Interviewer: What surface of the target does the binder cover?

Designer: A largely helical face of a Streptomyces acyl carrier protein, along with neighboring loops. Every structure and binding outcome here comes from computation, not measurement.

Interviewer: The target sequence is: MQDLDDFVFLVSSEIGIPVTRDNVGASFDELPRWDSMLMLALLVMLERETQRRIAVPDALESTSLLDLYELAVAP

The starting antibody Fv, numbered sequentially along each chain, is: VH: QVQLVQSGAEVRKPGASTKVSCKASGYTFTNYGIHWVRQAPGQGLEWMGIISTLQDFTTYAQKLQGRVTMTRDTSTSTVYMELSSLRSEDTAVYYCARRGPDRGSLPYAIAYWGQGTLVTVSS VL: QSVLTQPSSVSGTPGQRVTISCSGSSSNIGSSSVNWYQQLPGTAPKLLIYGNNKRPSGVPDRFSGSKSGTSASLAISGLQSEDEADYYCAAIDSRDNVVVFGGGTKLTVL

Structure prediction before any mutation:
Amino acid sequence: MQDLDDFVFLVSSEIGIPVTRDNVGASFDELPRWDSMLMLALLVMLERETQRRIAVPDALESTSLLDLYELAVAP
Amino acid sequence: QVQLVQSGAEVRKPGASTKVSCKASGYTFTNYGIHWVRQAPGQGLEWMGIISTLQDFTTYAQKLQGRVTMTRDTSTSTVYMELSSLRSEDTAVYYCARRGPDRGSLPYAIAYWGQGTLVTVSS
Amino acid sequence: QSVLTQPSSVSGTPGQRVTISCSGSSSNIGSSSVNWYQQLPGTAPKLLIYGNNKRPSGVPDRFSGSKSGTSASLAISGLQSEDEADYYCAAIDSRDNVVVFGGGTKLTVL
Repeated sequence: MQDLDDFVFLVSSEIGIPVTRDNVGASFDELPRWDSMLMLALLVMLERETQRRIAVPDALESTSLLDLYELAVAP
Repeated sequence: QVQLVQSGAEVRKPGASTKVSCKASGYTFTNYGIHWVRQAPGQGLEWMGIISTLQDFTTYAQKLQGRVTMTRDTSTSTVYMELSSLRSEDTAVYYCARRGPDRGSLPYAIAYWGQGTLVTVSS
Repeated sequence: QSVLTQPSSVSGTPGQRVTISCSGSSSNIGSSSVNWYQQLPGTAPKLLIYGNNKRPSGVPDRFSGSKSGTSASLAISGLQSEDEADYYCAAIDSRDNVVVFGGGTKLTVL
């Protein structure tokens, strides 16, 4: 995963959330097909793609997919 | 150890439908989407779409929208691609495929391919 | 016509370096990574290069990729007879999450 476009494609193709660059910053409440039970699947995917573990408390403070992406790629 | 095994070759008449199966093994089926790519004889690769096996969500190539349907069965780890209203130009080898390598890969780097299924649409 | 443009054929002699070009637009190559596939006659495609320039395990380092702007290039150094195949570039269109392929390039080793 090299950039935001990779992330958007992965979320759509593996998690099944219809996300694009235009709505990746939307709050989870506004995302079609989003279910909070998907958070674990998303974190497992991100750990696999970045080789980095995201702390669950930090992920739970996120309000959007964009927030999660920024956590995954942060130094 | 990742394997994608497809159903056998088919011969169809114009206007009919075809349904190709793709059985996955060697990994957790719901962790990865499945691409479908076709290739007409002597022609290049054409991406048809992808299905998320976790939530049964699909994205199709615009050219095929309305004629293609992808589904999955998590109990058998199998993906299906159905193409309706067949025409002679739909004669092709149909591949199911998955991204890889598993670590540090890109979402559209397609590393694991099924053996292909020849579908012939004969007049 | 394919979204990504490749030459229909290239040729070279054993030991030479050849390149295969791939031309796209800002919505595909300009905004996303390029992958390359090798297809030997009668077989499924094989991932050759991913992420513009990365090689999967088992792909020799004489295969290399690069990207600049809206164009990408596959280079093959030390050309060998087994390199005779069809080569495809691919990218994602970032606006609608679809994969687009080049039309393919037939490499002939003379």

Tell me if alanine in place of heavy Arg103, with histidine in place of light Ser31, compromises binding.

Designer: It doesn't; predicted binding strengthens, and both mutations carry forward. Alanine keeps arginine's contact with target Gln51, while light position 31 remains peripheral. Removing a positive charge near target Arg48 may help, but neither mutation is tested alone.

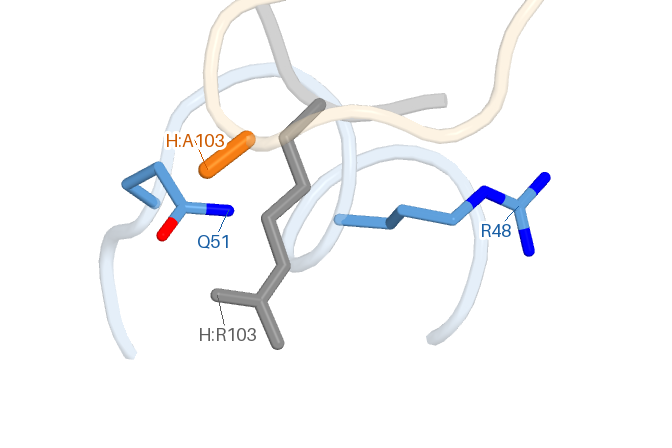
Alanine in place of heavy Arg103 near target Arg48 and Gln51, with the old side chain gray, the new orange and target residues blue. Only one of the repeated predictions is pictured each time, with dashes for its possible hydrogen bonds; only those that persist from model to model count as bonds in the text.

Interviewer: Would serine in place of heavy Phe57, with tyrosine in place of light Ser32, be worth keeping?

Designer: No, predicted binding declines sharply. Phenylalanine lies against target Ser12, Gly16 and Pro18, whereas serine reaches only Gly16. The tyrosine newly meets target Asp5, but light Ser33 loses its hydrogen bond to target Asp6. Either mutation could be responsible.

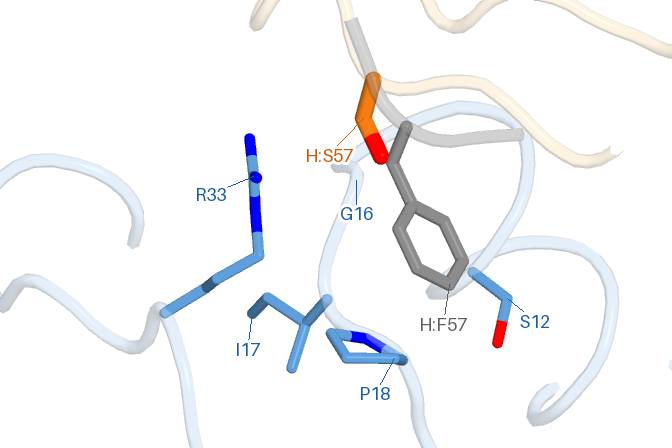
Serine in place of heavy Phe57, near target Ser12, Gly16 and Pro18.

Interviewer: Take heavy-chain leucine in place of Gly33, lysine in place of Ser52 and tyrosine in place of Gln55. Does this or the best design so far bind more tightly?

Designer: The best design so far, by a wide predicted margin. Leucine contacts target Ser13 and Glu14, and lysine forms a salt bridge with Glu14. But the hydrogen bonds from heavy Ser52 and Gln55 to the backbone of target Glu14, Ile15 and Gly16 disappear. The bulkier residues may disrupt a close fit.

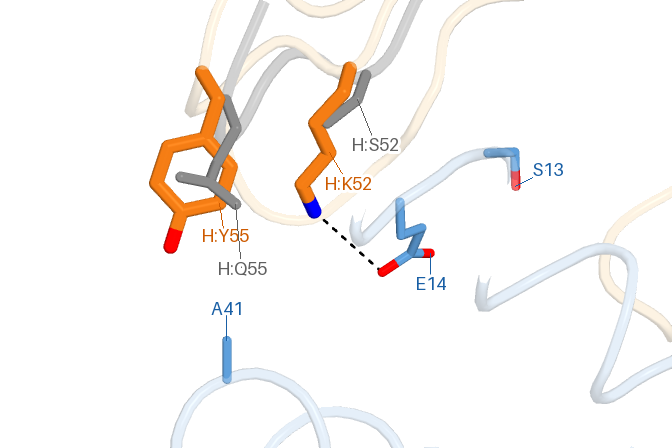
Tyrosine in place of heavy Gln55 and lysine in place of heavy Ser52, near target Ser13, Glu14 and Ala41, with the old binder overlaid on the new pose.

Interviewer: Do methionine in place of heavy Asn31 and tryptophan in place of heavy Phe57 compromise binding?

Designer: No, predicted binding is intact but no better, so neither stays. Methionine, like asparagine, only grazes the target. Tryptophan still covers target Gly16 and Pro18, trading Ser12 for Arg33, so this loop apparently accommodates a larger ring.

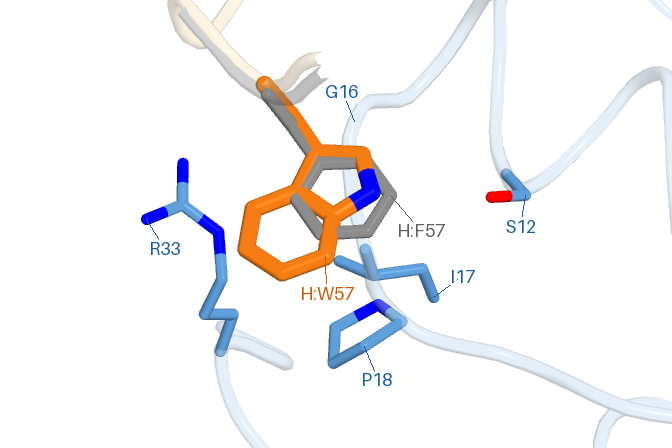
Tryptophan in place of heavy Phe57, near target Gly16, Pro18 and Arg33.

Interviewer: Would binding benefit from tyrosine in place of heavy Gly33 and lysine in place of heavy Gly104?

Designer: No, it is predicted to fall steeply. Both glycines make little contact. Tyrosine presses against target Phe9, Leu10 and Glu14, and lysine makes a backbone hydrogen bond to target Gln2. However, heavy His35 leaves target Phe9 and heavy Tyr32 leaves target Arg48, suggesting the added bulk displaces existing contacts.

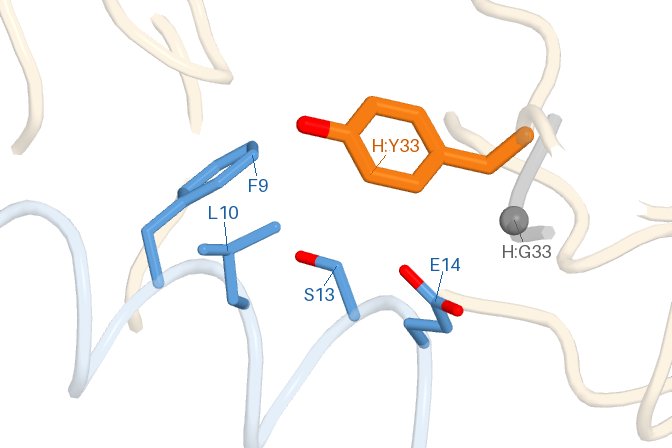
Tyrosine in place of heavy Gly33, near target Phe9, Leu10, Ser13 and Glu14.

Interviewer: Compare the best design so far with heavy-chain valine in place of Gln55, lysine in place of Gly104 and serine in place of Pro107. Which binds more tightly?

Designer: Neither; the predictions look equivalent, so nothing is adopted. Valine loses glutamine's hydrogen bonds, serine loses proline's packing against target Asp6 and Leu10, and lysine adds little. New contacts may compensate, including a backbone hydrogen bond between heavy Ser105 and target Glu49. Lysine being tolerated here casts suspicion on the previous design's tyrosine.

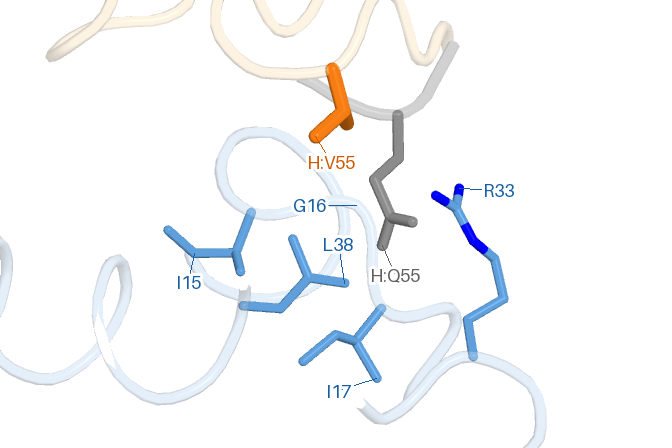
Valine in place of heavy Gln55, near target Ile15, Gly16, Arg33 and Leu38.

Interviewer: Tell me if arginine in place of heavy Gly33, alone, compromises binding.

Designer: Yes, severely in the prediction, and no reliable bound arrangement emerges. Glycine sits beside target Ser13 and Glu14. Arginine might seem a natural partner for that glutamate, but the poor results with leucine, tyrosine and now arginine suggest there is too little room.

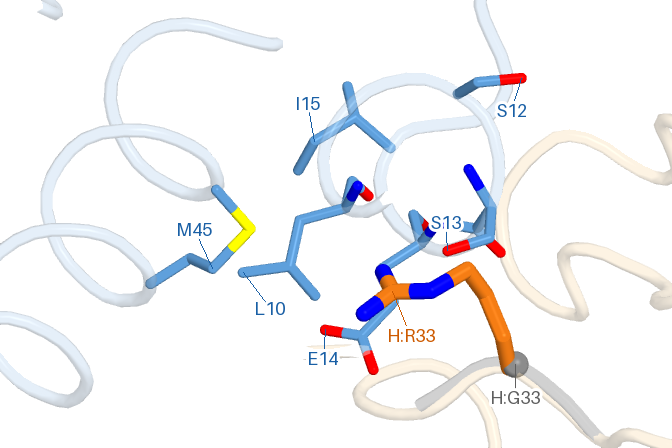
Arginine in place of heavy Gly33, overlaid on the earlier pose near target Ser13 and Glu14.

Interviewer: Would arginine in place of both heavy Tyr32 and light Asn97 be worth adopting?

Designer: No, predicted binding declines. The heavy arginine gains a salt bridge with target Glu49, but lies against target Arg48 as tyrosine did, and like-charge repulsion may outweigh that gain. The light arginine keeps asparagine's contact with target Phe9 and adds Pro18. Their effects can't be separated.

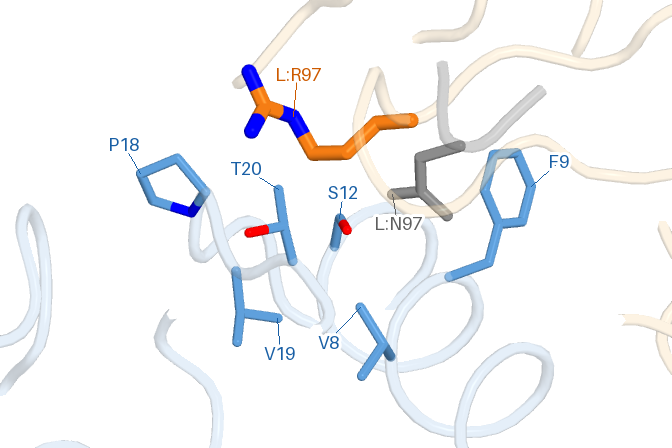
Arginine in place of light Asn97, near target Phe9 and Pro18.

Interviewer: Which binds more tightly, the best design so far or one with aspartate in place of light Asn97?

Designer: The best design so far is predicted to. Asparagine rests against target Phe9, while aspartate only brushes it. The two are similar in size, so a charge beside that nonpolar ring may be the problem.

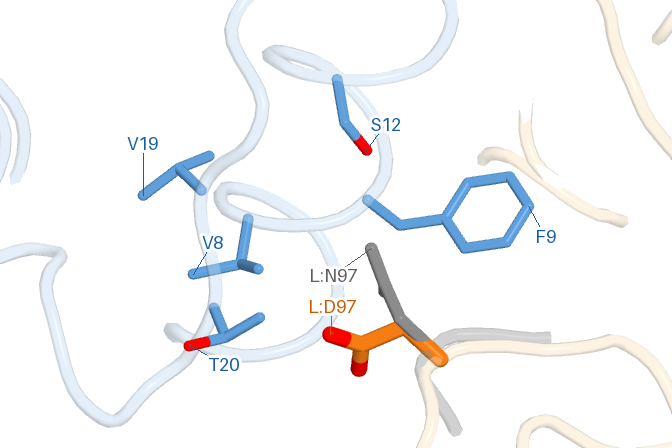
Aspartate in place of light Asn97, near target Val8, Phe9, Val19 and Thr20.

Interviewer: Does serine in place of heavy Gly104 compromise binding?

Designer: Yes, modelled binding weakens. Glycine skims target Arg48, Glu49 and Gln51; serine has no lasting contact, and heavy Arg99 stops packing against target Glu14. The loop may shift, though lysine was tolerated here alongside other mutations, so glycine doesn't look indispensable.

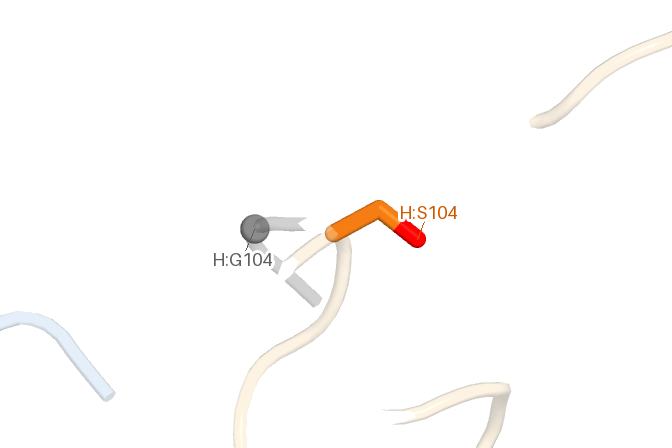
Serine in place of heavy Gly104, with the old binder overlaid on the new pose and no target residue close enough to draw.

Interviewer: Would you keep methionine in place of heavy Ile51, phenylalanine in place of heavy Leu54 and isoleucine in place of light Val98?

Designer: No, expected binding drops. Phenylalanine keeps leucine's contact with target Ile15 and adds Ala41, while the other two positions contribute little contact before or after. Heavy Ser52 loses its hold on target Glu14, which may cost more than the extra hydrophobic contact supplies.

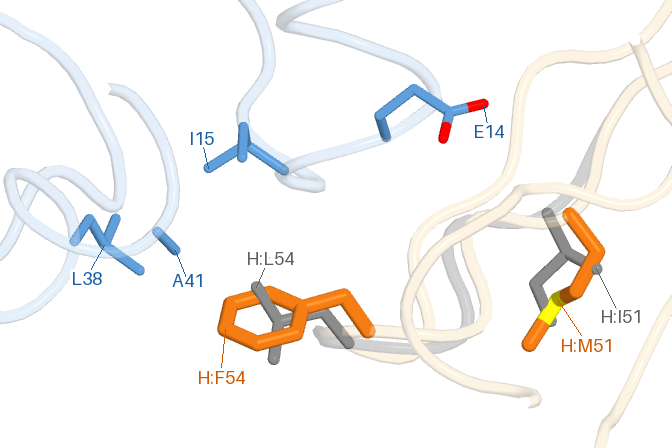
Phenylalanine in place of heavy Leu54 and methionine in place of heavy Ile51, near target Glu14, Ile15 and Ala41.

Interviewer: How does the best design so far compare with aspartate in place of heavy Arg99, asparagine in place of heavy Leu106 and asparagine in place of light His31?

Designer: It is predicted to bind far more tightly, and the variant's placement is uncertain. Heavy Arg99 forms salt bridges with target Glu14 and Glu49, which aspartate would presumably repel. The other two residues have only marginal contacts to lose, making the charge reversal the likeliest cause.

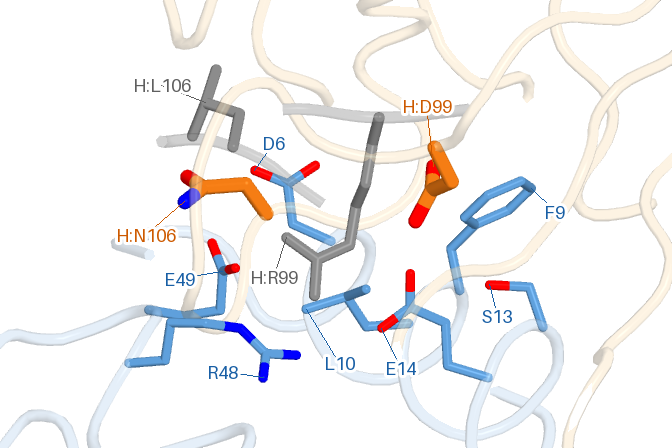
Aspartate in place of heavy Arg99 and asparagine in place of heavy Leu106, overlaid on the earlier pose near target Asp6, Glu14 and Glu49.

Interviewer: Tell me if valine in place of heavy His35 compromises binding.

Designer: Yes, computed binding is weaker. Histidine's ring lies against target Phe9, and valine makes no consistent contact. It is probably too short to reach.

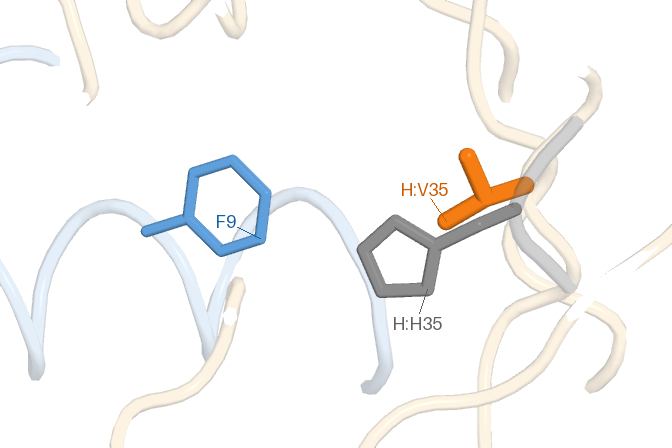
Valine in place of heavy His35, near target Phe9.

Interviewer: Are leucine in place of heavy Tyr108, aspartate in place of light Ser94 and glutamine in place of light Val98 worth keeping?

Designer: Not especially; predicted binding barely changes. Leucine loses tyrosine's contact with target Phe9, but heavy Pro107 moves against that ring, perhaps compensating. Both light positions are marginal before and after.

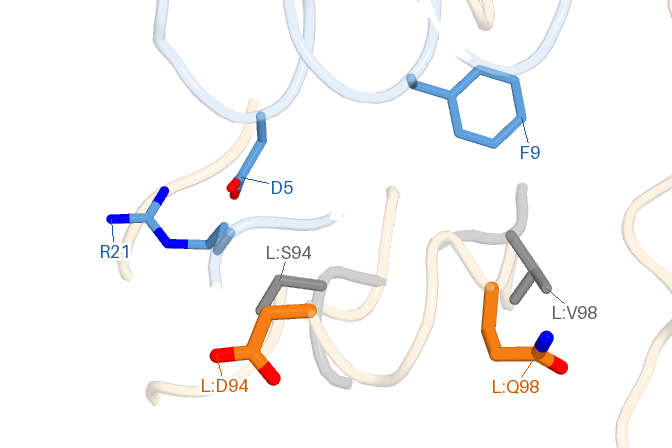
Aspartate in place of light Ser94 and glutamine in place of light Val98, near target Asp5, Phe9 and Arg21.

Interviewer: Consider tyrosine in place of heavy Ser52, proline in place of heavy Arg99 and histidine in place of light Asn97. Does this or the best design so far bind more tightly?

Designer: The best design so far, by a large predicted margin; the variant has no dependable pose. Proline cannot make arginine's salt bridges, tyrosine may crowd the spot where serine bonds to target Glu14, and histidine alters a neighbor of target Phe9. Any could contribute.

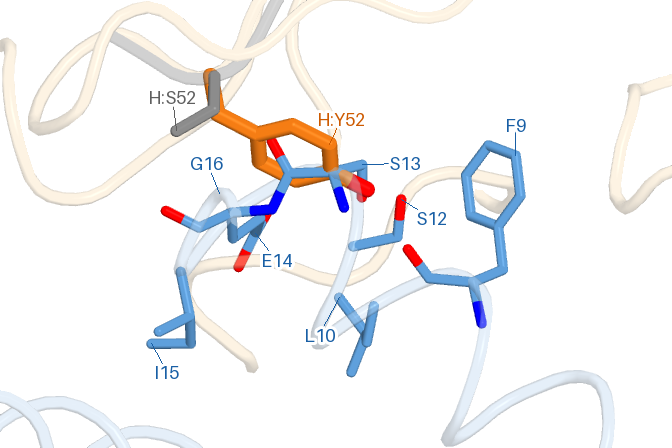
Tyrosine in place of heavy Ser52, overlaid on the earlier pose near target Ser13, Glu14 and Gly16.

Interviewer: Does proline in place of heavy Leu106 compromise binding?

Designer: It doesn't; predicted binding strengthens, making this the best design so far. Leucine only grazes target Asp6 and Glu49, whereas proline sits against Gln2, and heavy Pro107 gains target Phe9. Those contacts also appear in weaker designs, and heavy Arg99 loses some packing, so the benefit may come from proline stiffening CDR-H3.

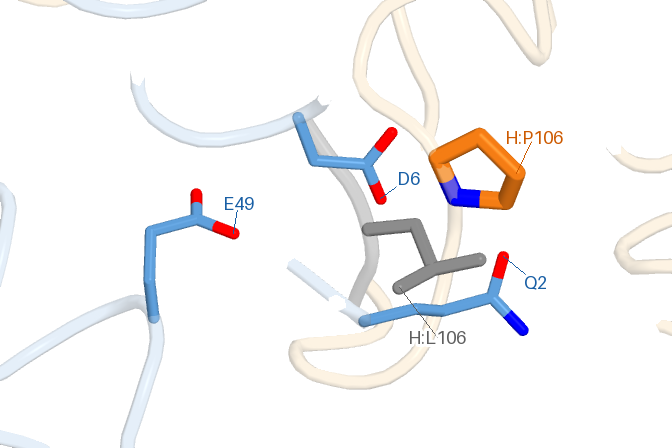
Proline in place of heavy Leu106, near target Gln2, Asp6 and Glu49.

Interviewer: Would heavy-chain leucine in place of Asn31, glutamate in place of Asp56 and asparagine in place of Phe57 be worth keeping?

Designer: Yes, predicted binding improves, and all three stay. Leucine preserves a backbone hydrogen bond to target Arg48. Position 56, previously marginal, gains one to target Arg33, as heavy Gln55 rearranges its bonds. Asparagine gives up phenylalanine's packing against target Pro18 and Arg33, keeps Gly16 and hydrogen bonds to Ser12's backbone, which the earlier serine did not. Exposed backbone plausibly suits such polar partners, but no mutation earns sole credit.

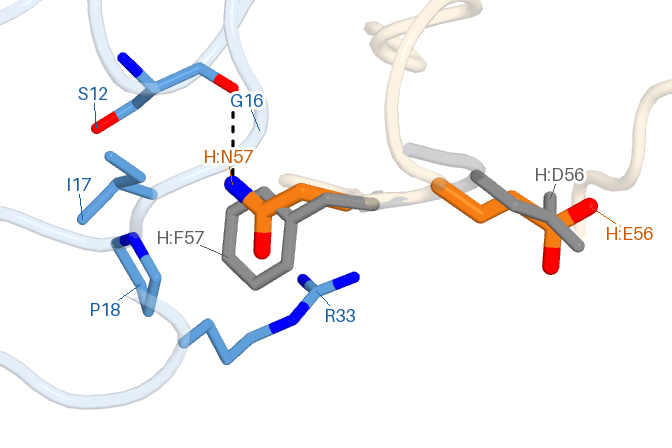
Asparagine in place of heavy Phe57 and glutamate in place of heavy Asp56, near target Ser12, Gly16, Pro18 and Arg33.

Interviewer: Which design is best overall?

Designer: That last one, predicted to bind far better than the start, with a confidently modelled interface. Its sequence is: VH: QVQLVQSGAEVRKPGASTKVSCKASGYTFTLYGIHWVRQAPGQGLEWMGIISTLQENTTYAQKLQGRVTMTRDTSTSTVYMELSSLRSEDTAVYYCARRGPDAGSPPYAIAYWGQGTLVTVSS VL: QSVLTQPSSVSGTPGQRVTISCSGSSSNIGHSSVNWYQQLPGTAPKLLIYGNNKRPSGVPDRFSGSKSGTSASLAISGLQSEDEADYYCAAIDSRDNVVVFGGGTKLTVL

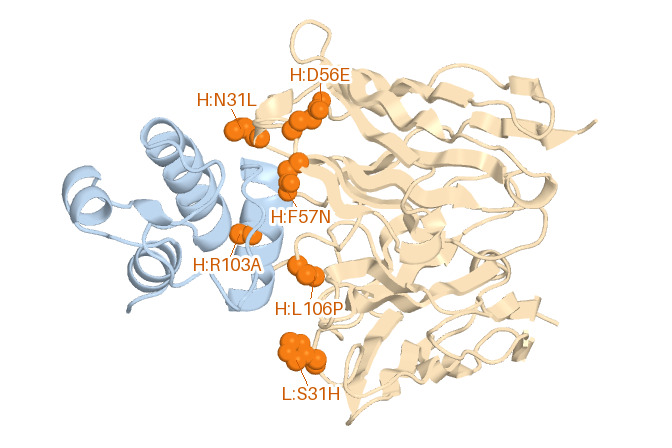
The final complex, target pale blue and binder pale orange, with side chains that differ from the start as orange spheres.

Interviewer: What does this target want from a binder?

Designer: The predictions favor surrounding target Phe9 with rings and nonpolar side chains: heavy His35, Ile50 and Pro107, and light Ile92. Along the target backbone from Ser12 to Gly16, they favor hydrogen-bonding partners such as heavy Ser52, Gln55 and Asn57, with heavy Leu54 against target Ile15. They also favor heavy Arg99's positive charge by target Glu49, uncharged heavy Tyr32 against target Arg48, and proline at heavy 106.

They disfavor bulk at heavy 33, shortening heavy His35, serine at heavy 104 and negative charge at light 97. With less certainty, since those mutations come in groups, they argue against enlarging heavy Ser52 or replacing heavy Arg99.